Shaping an antibody against a tetratricopeptide repeat protein

Our target is a tetratricopeptide repeat protein from Luteolibacter rhizosphaerae, or possibly one domain of it.

Target sequence: MDFLLGRVTLIVVSNFTPREMPTIKQAEGLAELGLWEEAWETLDELSALDRIMPPALRIRLDCCPHMNAWLEGMEIAKLLRDGTAENRLAAAHFYLELARLYIENEEWEGARRAVQDCVMALPEGHEELLKDPAIAKMME

Starting antibody Fv: VH: QVQLVQSGAEVKKPGASVKVSCKASGYTFTNYLHHWVRQAPGQGLEWMGYIDPKKGTTKYNEKFKGKATMTSDTSASTAYMELSSLRSDDTAVYYCARQRPLQVKFDYWGQGTTVTVSS VL: DIVMTQSPSTLSASVGDRVTITCKASQSVLNFVAWYQQKPGKAPKLLISDASTLQSGVPSRFSGSGSGTEFTLTISSLQPDDFATYFCQQNSRYRSTFGQGTKLEIK

The predicted pose of the binder on its target:
């Protein structure tokens, strides 16, 4: 709860463009190359204000499944899932990976919850979810 | 009954290597991360890294990259840690512990394996 | 890396005393903190998860509190069995770290 400023402050910050965009673009490039730890460490060099901006949070959220940072990812996804289309897409991708984790662990209640969260974040993606056989079978 | 049983104590000379095992029982091995934690004599706990047996991936504390190699055998429900190029300051008790990825806890630990490195 | 700093390093107390051990994180770790008890020659034993959730079989005299960067473990009335070393741990990011430990000794 405390790593992301208070609710009122977070709302205000989410409307600002990050001051350190070149560092954020570097982290984005590292994440696109699958260099998840390096992307995460690059984001850690940002000021406290820039760390909580949506562009930084989206990259950090993309790293979470690959780094087993699932609990932190769940908190970040809550911040993004009701936002802009770009923010909601990042949250939906995370919830899809979370659902896959639950399915792999045969934790079916968690899997159903994660799929619901995915669809709620990005309703227009529902039919694409059904293309994953494991998710489609669970949703029967 | 959840249990992690580690291999026995080892005495090694500097420059040798050692492989410690951690055999899991009472749970689905691939549903848990398996961590390694060392404790030098009279010292605290130091996290070394983990293996994810389902993904076959590892994460190392930077201090132990190149020193420790973590592997697993899912058919035997066993995690392994190999220490290479042993030095006297590698003398410690080495613990394995499990963690479900969505939980903040190491709820079960192995009994520890004492590795002694002496000339 | 997130550094977990425990205080005090050593605490001398008597049976029946209330004791508090503090752990500070160098960055926010939300409530993703666990506490362990370790007796000589034994593996650590989990006491508290998620900063404040008491584990099954752990006596109710143990409690945990805190969030963000500051966490406490409290033993409300020390028993002889409680003299041990205590560790906090964060496991909130891509890696885990332990505090240095607090040795709780009989006075």
């Amino acid at each position: 709860m405390d790593f992301l400023l208070g609710r009122v402050t977070l709302i205000v910050v989410s409307n600002f463009t990050p001051r350190e965009m070149p560092t954020i673009k570097q982290a984005e490039g590292l994440a696109e190359l699958g260099l998840w730890e390096e992307a995460w460490e690059t984001l850690d060099e940002l000021s406290a204000l820039d760390r909580i901006m949506p562009p930084a949070l989206r990259i950090r959220l993309d790293c979470c499944p690959h780094m087993n940072a699932w609990l932190e990812g769940m908190e970040i996804a809550k911040l993004l899932r009701d936002g802009t289309a770009e923010n909601r897409l990042a949250a939906a991708h995370f919830y899809l990976e979370l659902a896959r984790l639950y399915i792999e662990n045969e934790e079916w209640e968690g899997a159903r919850r994660a799929v619901q969260d995915c669809v709620m974040a990005l309703p227009e993606g529902h039919e694409e979810l059904l293309k994953d056989p494991a998710i489609a079978k669970m949703m029967e | 009954q959840v249990q992690l049983v580690q291999s026995g104590a080892e005495v090694k000379k500097p420059g040798a290597s050692v492989k410690v095992s951690c055999k899991a029982s009472g749970y689905t091995f691939t549903n848990y991360l398996h961590h390694w934690v060392r404790q030098a004599p009279g010292q605290g706990l130091e996290w070394m890294g983990y293996i994810d047996p389902k993904k076959g991936t590892t994460k190392y504390n930077e201090k132990f990259k190149g020193k420790a190699t973590m592997t697993s055998d899912t058919s035997a429900s066993t995690a392994y840690m190999e220490l290479s190029s042993l030095r006297s300051d590698d003398t410690a008790v080495y613990y394995c512990a499990r963690q479900r990825p969505l939980q903040v806890k190491f709820d079960y630990w192995g009994q520890g394996t004492t590795v002694t490195v002496s000339s | 890396d997130i550094v977990m700093t425990q205080s005090p390093s050593t605490l001398s107390a008597s049976v029946g005393d209330r004791v508090t051990i503090t752990c500070k994180a160098s960055q926010s770790v939300l409530n993703f903190v666990a506490w362990y008890q370790q007796k000589p020659g034994k593996a650590p034993k989990l006491l508290i998860s998620d900063a404040s959730t008491l584990q099954s079989g752990v006596p109710s005299r143990f409690s945990g509190s805190g969030s963000g960067t500051e966490f406490t473990l409290t033993i409300s009335s020390l028993q002889p069995d409680d003299f041990a070393t205590y560790f906090c741990q964060q496991n909130s990011r891509y890696r885990s770290t332990f505090g240095q430990g607090t040795k709780l000794e009989i006075k």

The site is largely helical. It offers hydrophobic side chains such as W70, L71, M74 and Y102, the amides N68 and N105, and glutamates including E37, E72, E75, E104 and E107.

Target residues have no prefix, while H: and L: mark the antibody's heavy and light chains, each numbered sequentially. Every structure and outcome here is a computed prediction, not a laboratory measurement. Each candidate is built from and compared with the current lead, initially the starting antibody.

1. Does H:N31→K, in CDR-H1, make a better binder than the current lead? Prediction: no, they are about on par. Lysine rests against N105 much as asparagine does, while H:K54 loses its hydrogen bond to that residue. We keep the starting antibody.

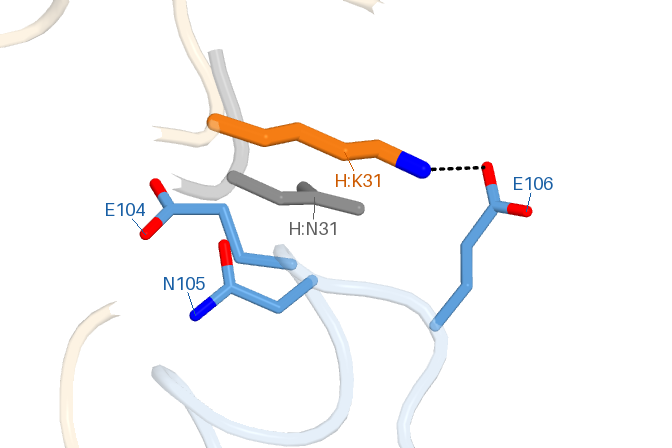
H:N31→K beside E104, N105 and E106, with the old side chain gray, the new one orange and target residues blue. Here and below, any dashes link polar atoms that lie close in one sampled model; some don't hold up in repeat predictions, and the text doesn't count them.

2. Is H:L33→D, also in CDR-H1, a neutral change for binding? Prediction: no, it is severely detrimental. Leucine lies against N68, but with aspartate the antibody cannot be placed reliably. Burying a charge here may be costly, though we have no dependable new contacts to check. Leucine stays.

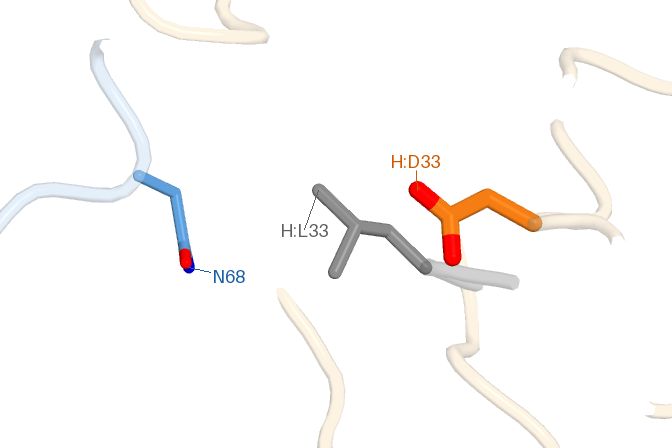
H:L33→D with target N68.

3. Does H:Y50→T, in CDR-H2, leave binding unchanged? Prediction: no, binding goes down. Tyrosine hydrogen-bonds to N68, and with threonine the binding geometry becomes uncertain. Both carry a hydroxyl, but threonine's probably cannot reach as far. We keep tyrosine.

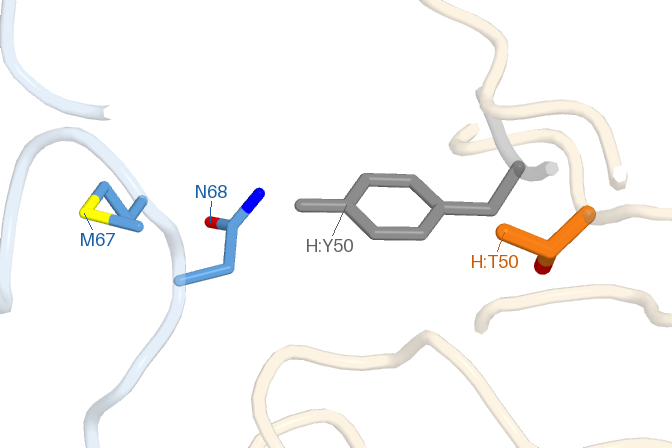
H:Y50→T with target M67 and N68.

4. What does L:S92→H, in CDR-L3, bring to binding? Prediction: decline. Serine only grazes E72, yet histidine leaves no trustworthy arrangement of the complex. Perhaps the position lacks room for a ring. Serine stays.

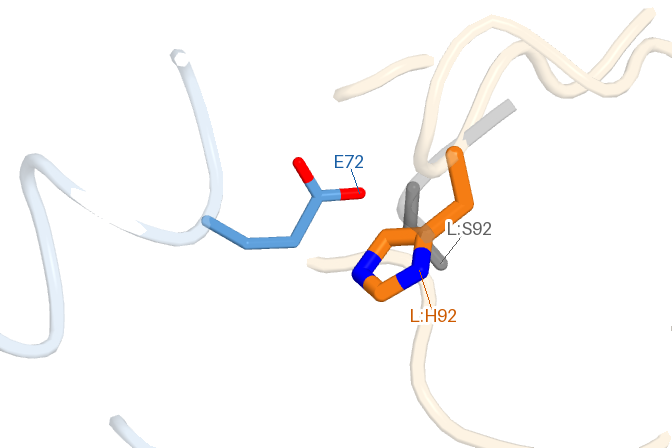
L:S92→H with target E72.

5. What is your verdict on L:L30→I together with L:Y94→N: help, hindrance or neither? Prediction: a help. In CDR-L1, leucine touches M1 and E75, whereas isoleucine touches L4 and E75. In CDR-L3, tyrosine's packing against E37, W40 and M67 gives way to a hydrogen bond from asparagine to the N68 backbone. The antibody also shifts, so the small amide may allow a better seating, but we cannot credit either replacement alone. Both enter the current lead.

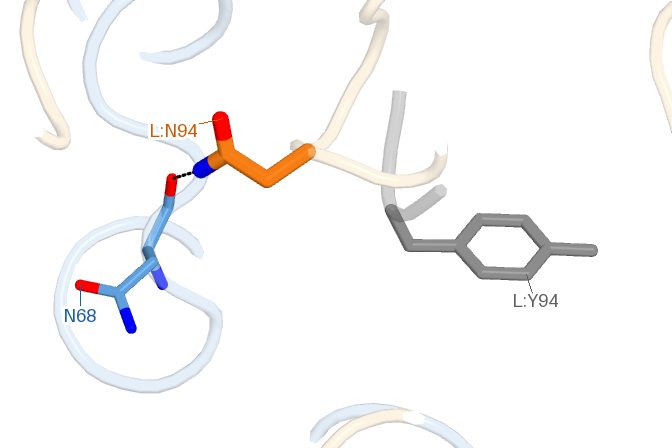
L:Y94→N with target N68, the old binder laid onto the new pose.

6. Does H:L102→V, in CDR-H3, improve the fit to the target? Prediction: yes, binding improves. Leucine contacts target W70, L98, L101 and Y102; valine keeps W70 and Y102 and trades the others for M74. H:K55 also gains a hydrogen bond to N68. The shorter branched side chain may sit more comfortably in this hydrophobic patch. Valine is carried forward.

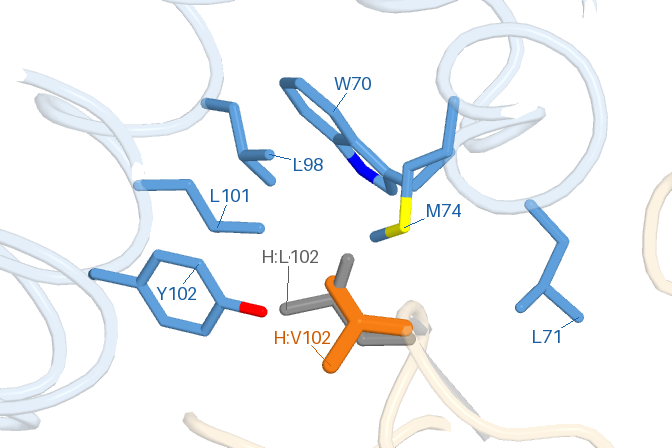
H:L102→V among target W70, L71, M74, L98, L101 and Y102.

7. Is the candidate with H:Q103→F, next along the loop, a better binder than the current lead? Prediction: no, it is a far poorer one. Both side chains merely brush L71, while H:N31 loses a hydrogen bond to the N105 backbone. These contacts hardly explain so large a drop. We set phenylalanine aside.

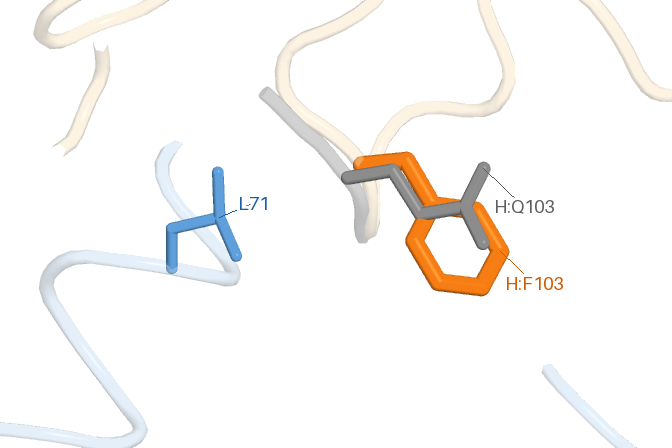
H:Q103→F with target L71.

8. Is L:F32→Y, in CDR-L1, neutral as far as binding goes? Prediction: yes, roughly neutral. Phenylalanine lies across L71, E72 and E75, and tyrosine retains L71 and E72. L:I30 also leaves E75, while H:K59 gains a hydrogen bond to the M67 backbone. The shared ring presumably preserves the useful packing. The current lead stands.

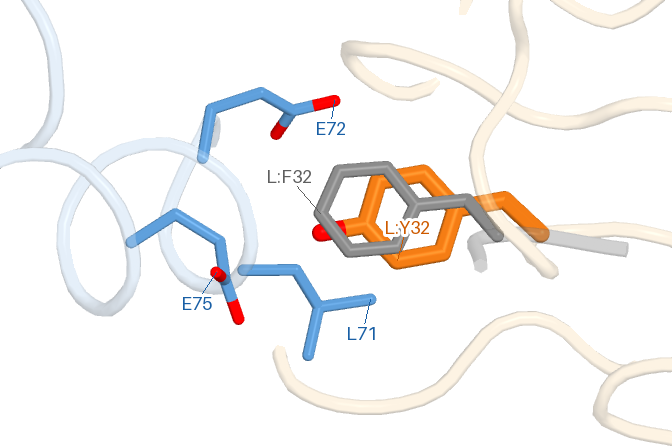
L:F32→Y with target L71, E72 and E75.

9. Do H:N31→S and H:R100→S together leave binding unchanged? Prediction: yes, essentially unchanged. H:S31 still touches and hydrogen-bonds to N105, though asparagine's bond is to the backbone. In CDR-H3, H:S100 gives up arginine's salt bridge to E107 and finds no lasting partner; L:I30 loses contact with E75 too. The bridge may be worth less than it looks, as often happens when water competes for the charges. Neither replacement is kept.

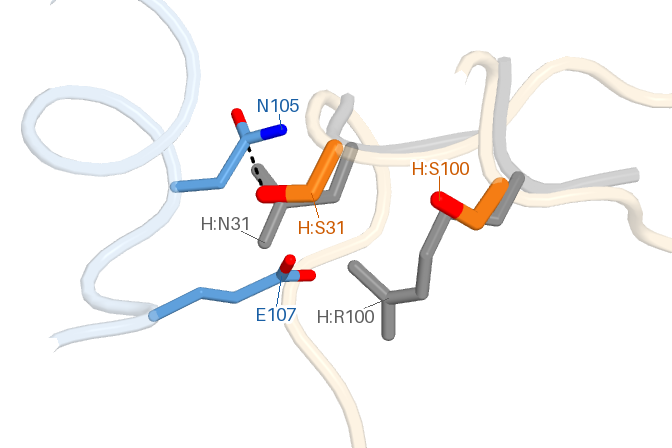
H:N31→S and H:R100→S with target N105 and E107.

10. Which verdict describes the effect of H:V102→N on binding? Prediction: decline. Valine nestles against W70, M74 and Y102, while asparagine meets W70 and L101. H:R100 gains packing with N105 and E107, and H:P101 with N68, but H:N31 loses its bond to the N105 backbone. A polar amide likely suits this greasy patch poorly. Valine stays.

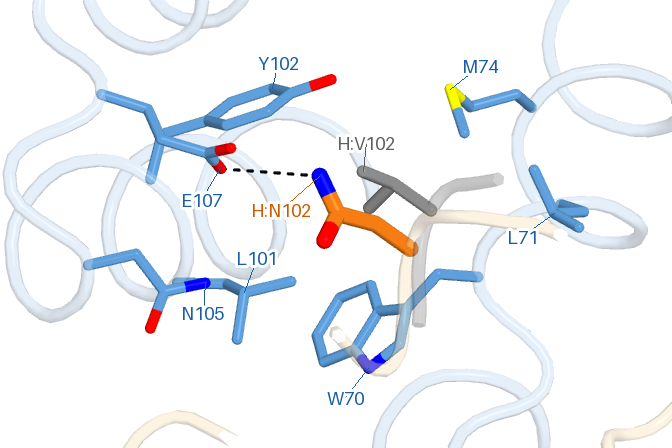
H:V102→N among target W70, L71, M74, L101, Y102, N105 and E107.

11. Does H:Q103→E improve complementarity at the interface? Prediction: yes, binding improves. Glutamate, like glutamine, only skims L71. Meanwhile H:K54 loses its packing with E104, and H:K55 its hydrogen bond to N68. The contacts do not explain the gain; an effect of the charge on the loop's shape is only a guess. Glutamate joins the current lead.

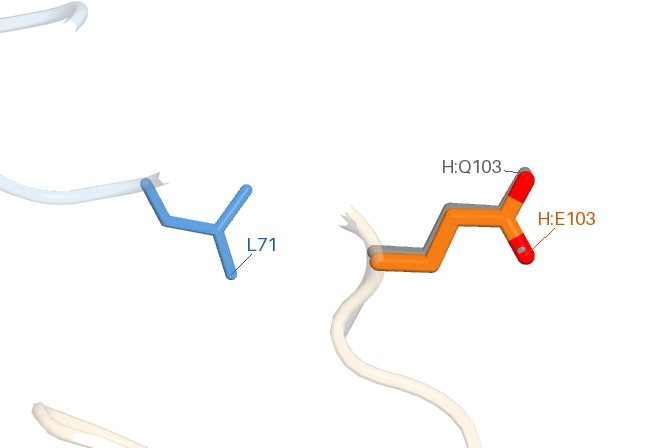
H:Q103→E with target L71.

12. Do H:N31→E and L:S28→N together improve the match to the target? Prediction: no, binding worsens. H:E31 still touches N105 but loses the bond to its backbone and brings a negative charge near E107. In CDR-L1, serine's packing with M1 becomes a hydrogen bond between backbones, and elsewhere H:K54 gains a salt bridge to E104. Repulsion may outweigh these gains, although neither replacement is tested alone. Both are dropped.

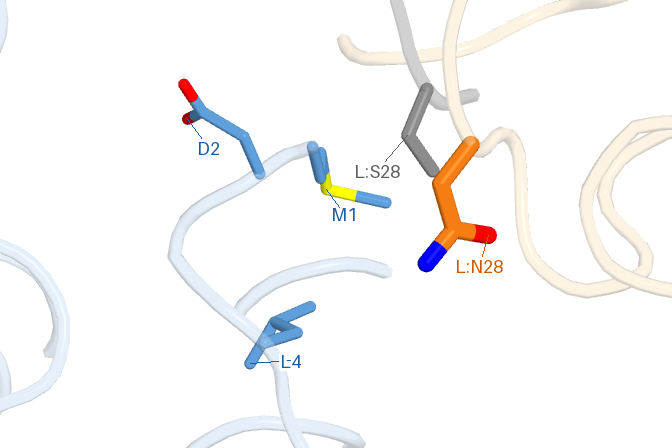
L:S28→N with target M1, D2 and L4.

13. Does H:K55→R, in CDR-H2, give a better binder than the current lead? Prediction: no, they are about level. Arginine keeps lysine's hydrogen bond to the P65 backbone and adds one to N68. Either long, positive donor seems to serve, so lysine remains.

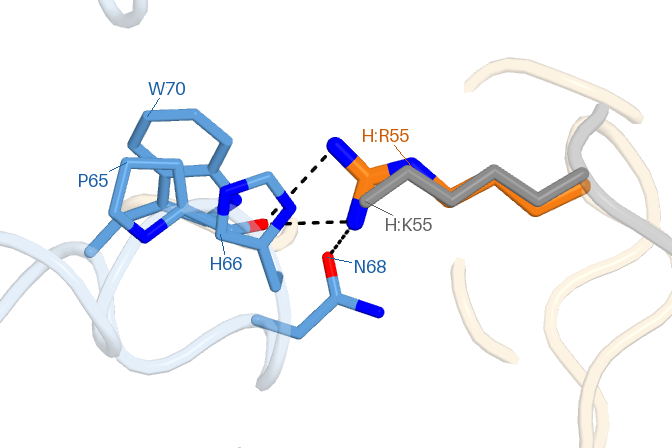
H:K55→R with target P65, H66, N68 and W70.

14. Is L:F32→V a neutral replacement? Prediction: no, it is detrimental. The ring's packing against L71, E72 and E75 disappears, and valine makes no consistent contact, although H:L33 now meets N68. Since tyrosine is tolerated here, we can infer that an aromatic ring's reach and breadth matter. Phenylalanine stays.

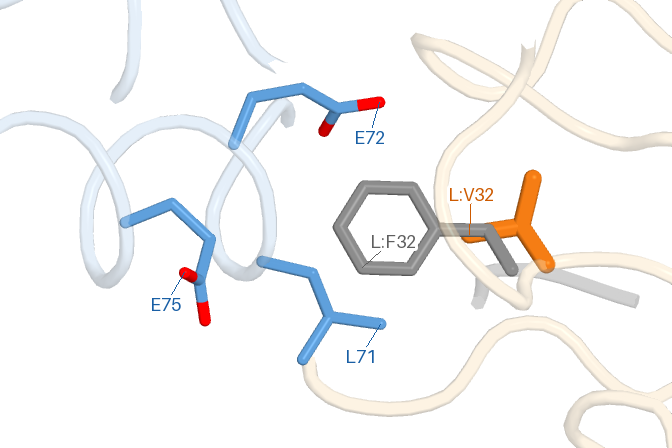
L:F32→V with target L71, E72 and E75.

15. Does pairing H:Y50→S with H:K54→D leave binding unchanged? Prediction: no, binding goes down. Tyrosine by now only brushes M67 and N68, and serine holds on to neither. Aspartate forfeits lysine's hydrogen bond to N105 and sits near the similarly charged E104. H:K55 regains its bond to N68, while L:S92 loses one to E72. Repulsion is plausible, but so is a cost of removing the ring, as candidate 3 suggests. We keep neither.

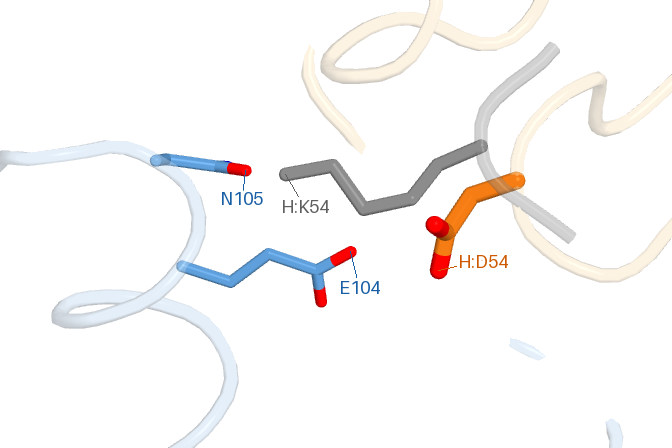
H:K54→D with target E104 and N105.

16. What effect do L:I30→S and L:F32→Y together have on binding? Prediction: none. Serine exchanges isoleucine's packing against E75 for a hydrogen bond. Tyrosine retains the ring's contacts and adds hydrogen bonds to E75 and the backbones of L71 and E72. These bonds may merely repay the cost of shedding water, which would explain the near tie. The current lead stands.

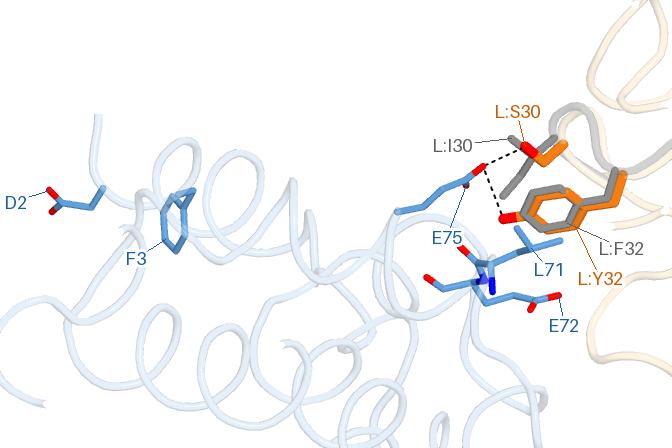
L:I30→S and L:F32→Y with target D2, F3, L71, E72 and E75.

17. How would you judge H:R100→G with H:P101→E: help, hindrance or neither? Prediction: neither, really. Glycine loses the E107 salt bridge and has no stable contact. Proline scarcely meets N68 and W70, whereas glutamate leans on target L101 and hydrogen-bonds to N105. H:K54 regains E104 packing and H:K55 its N68 bond, but L:S92 loses its bond to E72. Gains and losses may cancel, and the pair is not adopted.

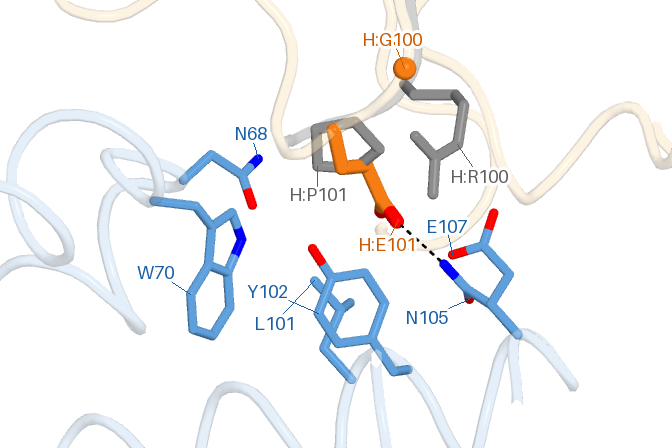
H:R100→G and H:P101→E with target N68, W70, L101, Y102, N105 and E107.

The best design overall is candidate 11, carrying L:L30→I, L:Y94→N, H:L102→V and H:Q103→E. It is predicted to bind far better than the start, with a confidently modelled interface.

Final sequence: VH: QVQLVQSGAEVKKPGASVKVSCKASGYTFTNYLHHWVRQAPGQGLEWMGYIDPKKGTTKYNEKFKGKATMTSDTSASTAYMELSSLRSDDTAVYYCARQRPVEVKFDYWGQGTTVTVSS VL: DIVMTQSPSTLSASVGDRVTITCKASQSVINFVAWYQQKPGKAPKLLISDASTLQSGVPSRFSGSGSGTEFTLTISSLQPDDFATYFCQQNSRNRSTFGQGTKLEIK

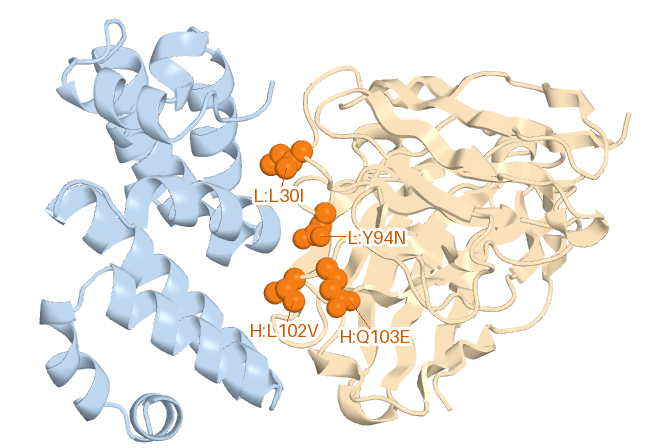
The final complex, with the target pale blue, the binder pale orange and side chains that differ from the start as orange spheres.

So what does this target want? The predictions favor a compact hydrophobic side chain at H:102 against W70, M74 and Y102, and an aromatic ring at L:32 across L71, E72 and E75. They favor L:I30 and L:N94 as a pair, one packing against E75 and the other bonding to the N68 backbone. They also prefer glutamate at H:103, for reasons the contacts leave open.

Around these, the favored design supplies polar partners: H:N31 and H:K54 for N105, H:D52 for N68, lysine or arginine at H:55 for the P65 backbone, and L:S92 for E72. H:K59 and L:R93 form salt bridges with E37, while the bridge from H:R100 to E107 appears dispensable in the pairs tried.

The predictions discourage asparagine at H:102, phenylalanine at H:103 and valine at L:32, and, in the starting antibody, aspartate at H:33, threonine at H:50 and histidine at L:92. More tentatively, since the evidence comes from paired replacements, they favor keeping acidic side chains away from E104 and E107.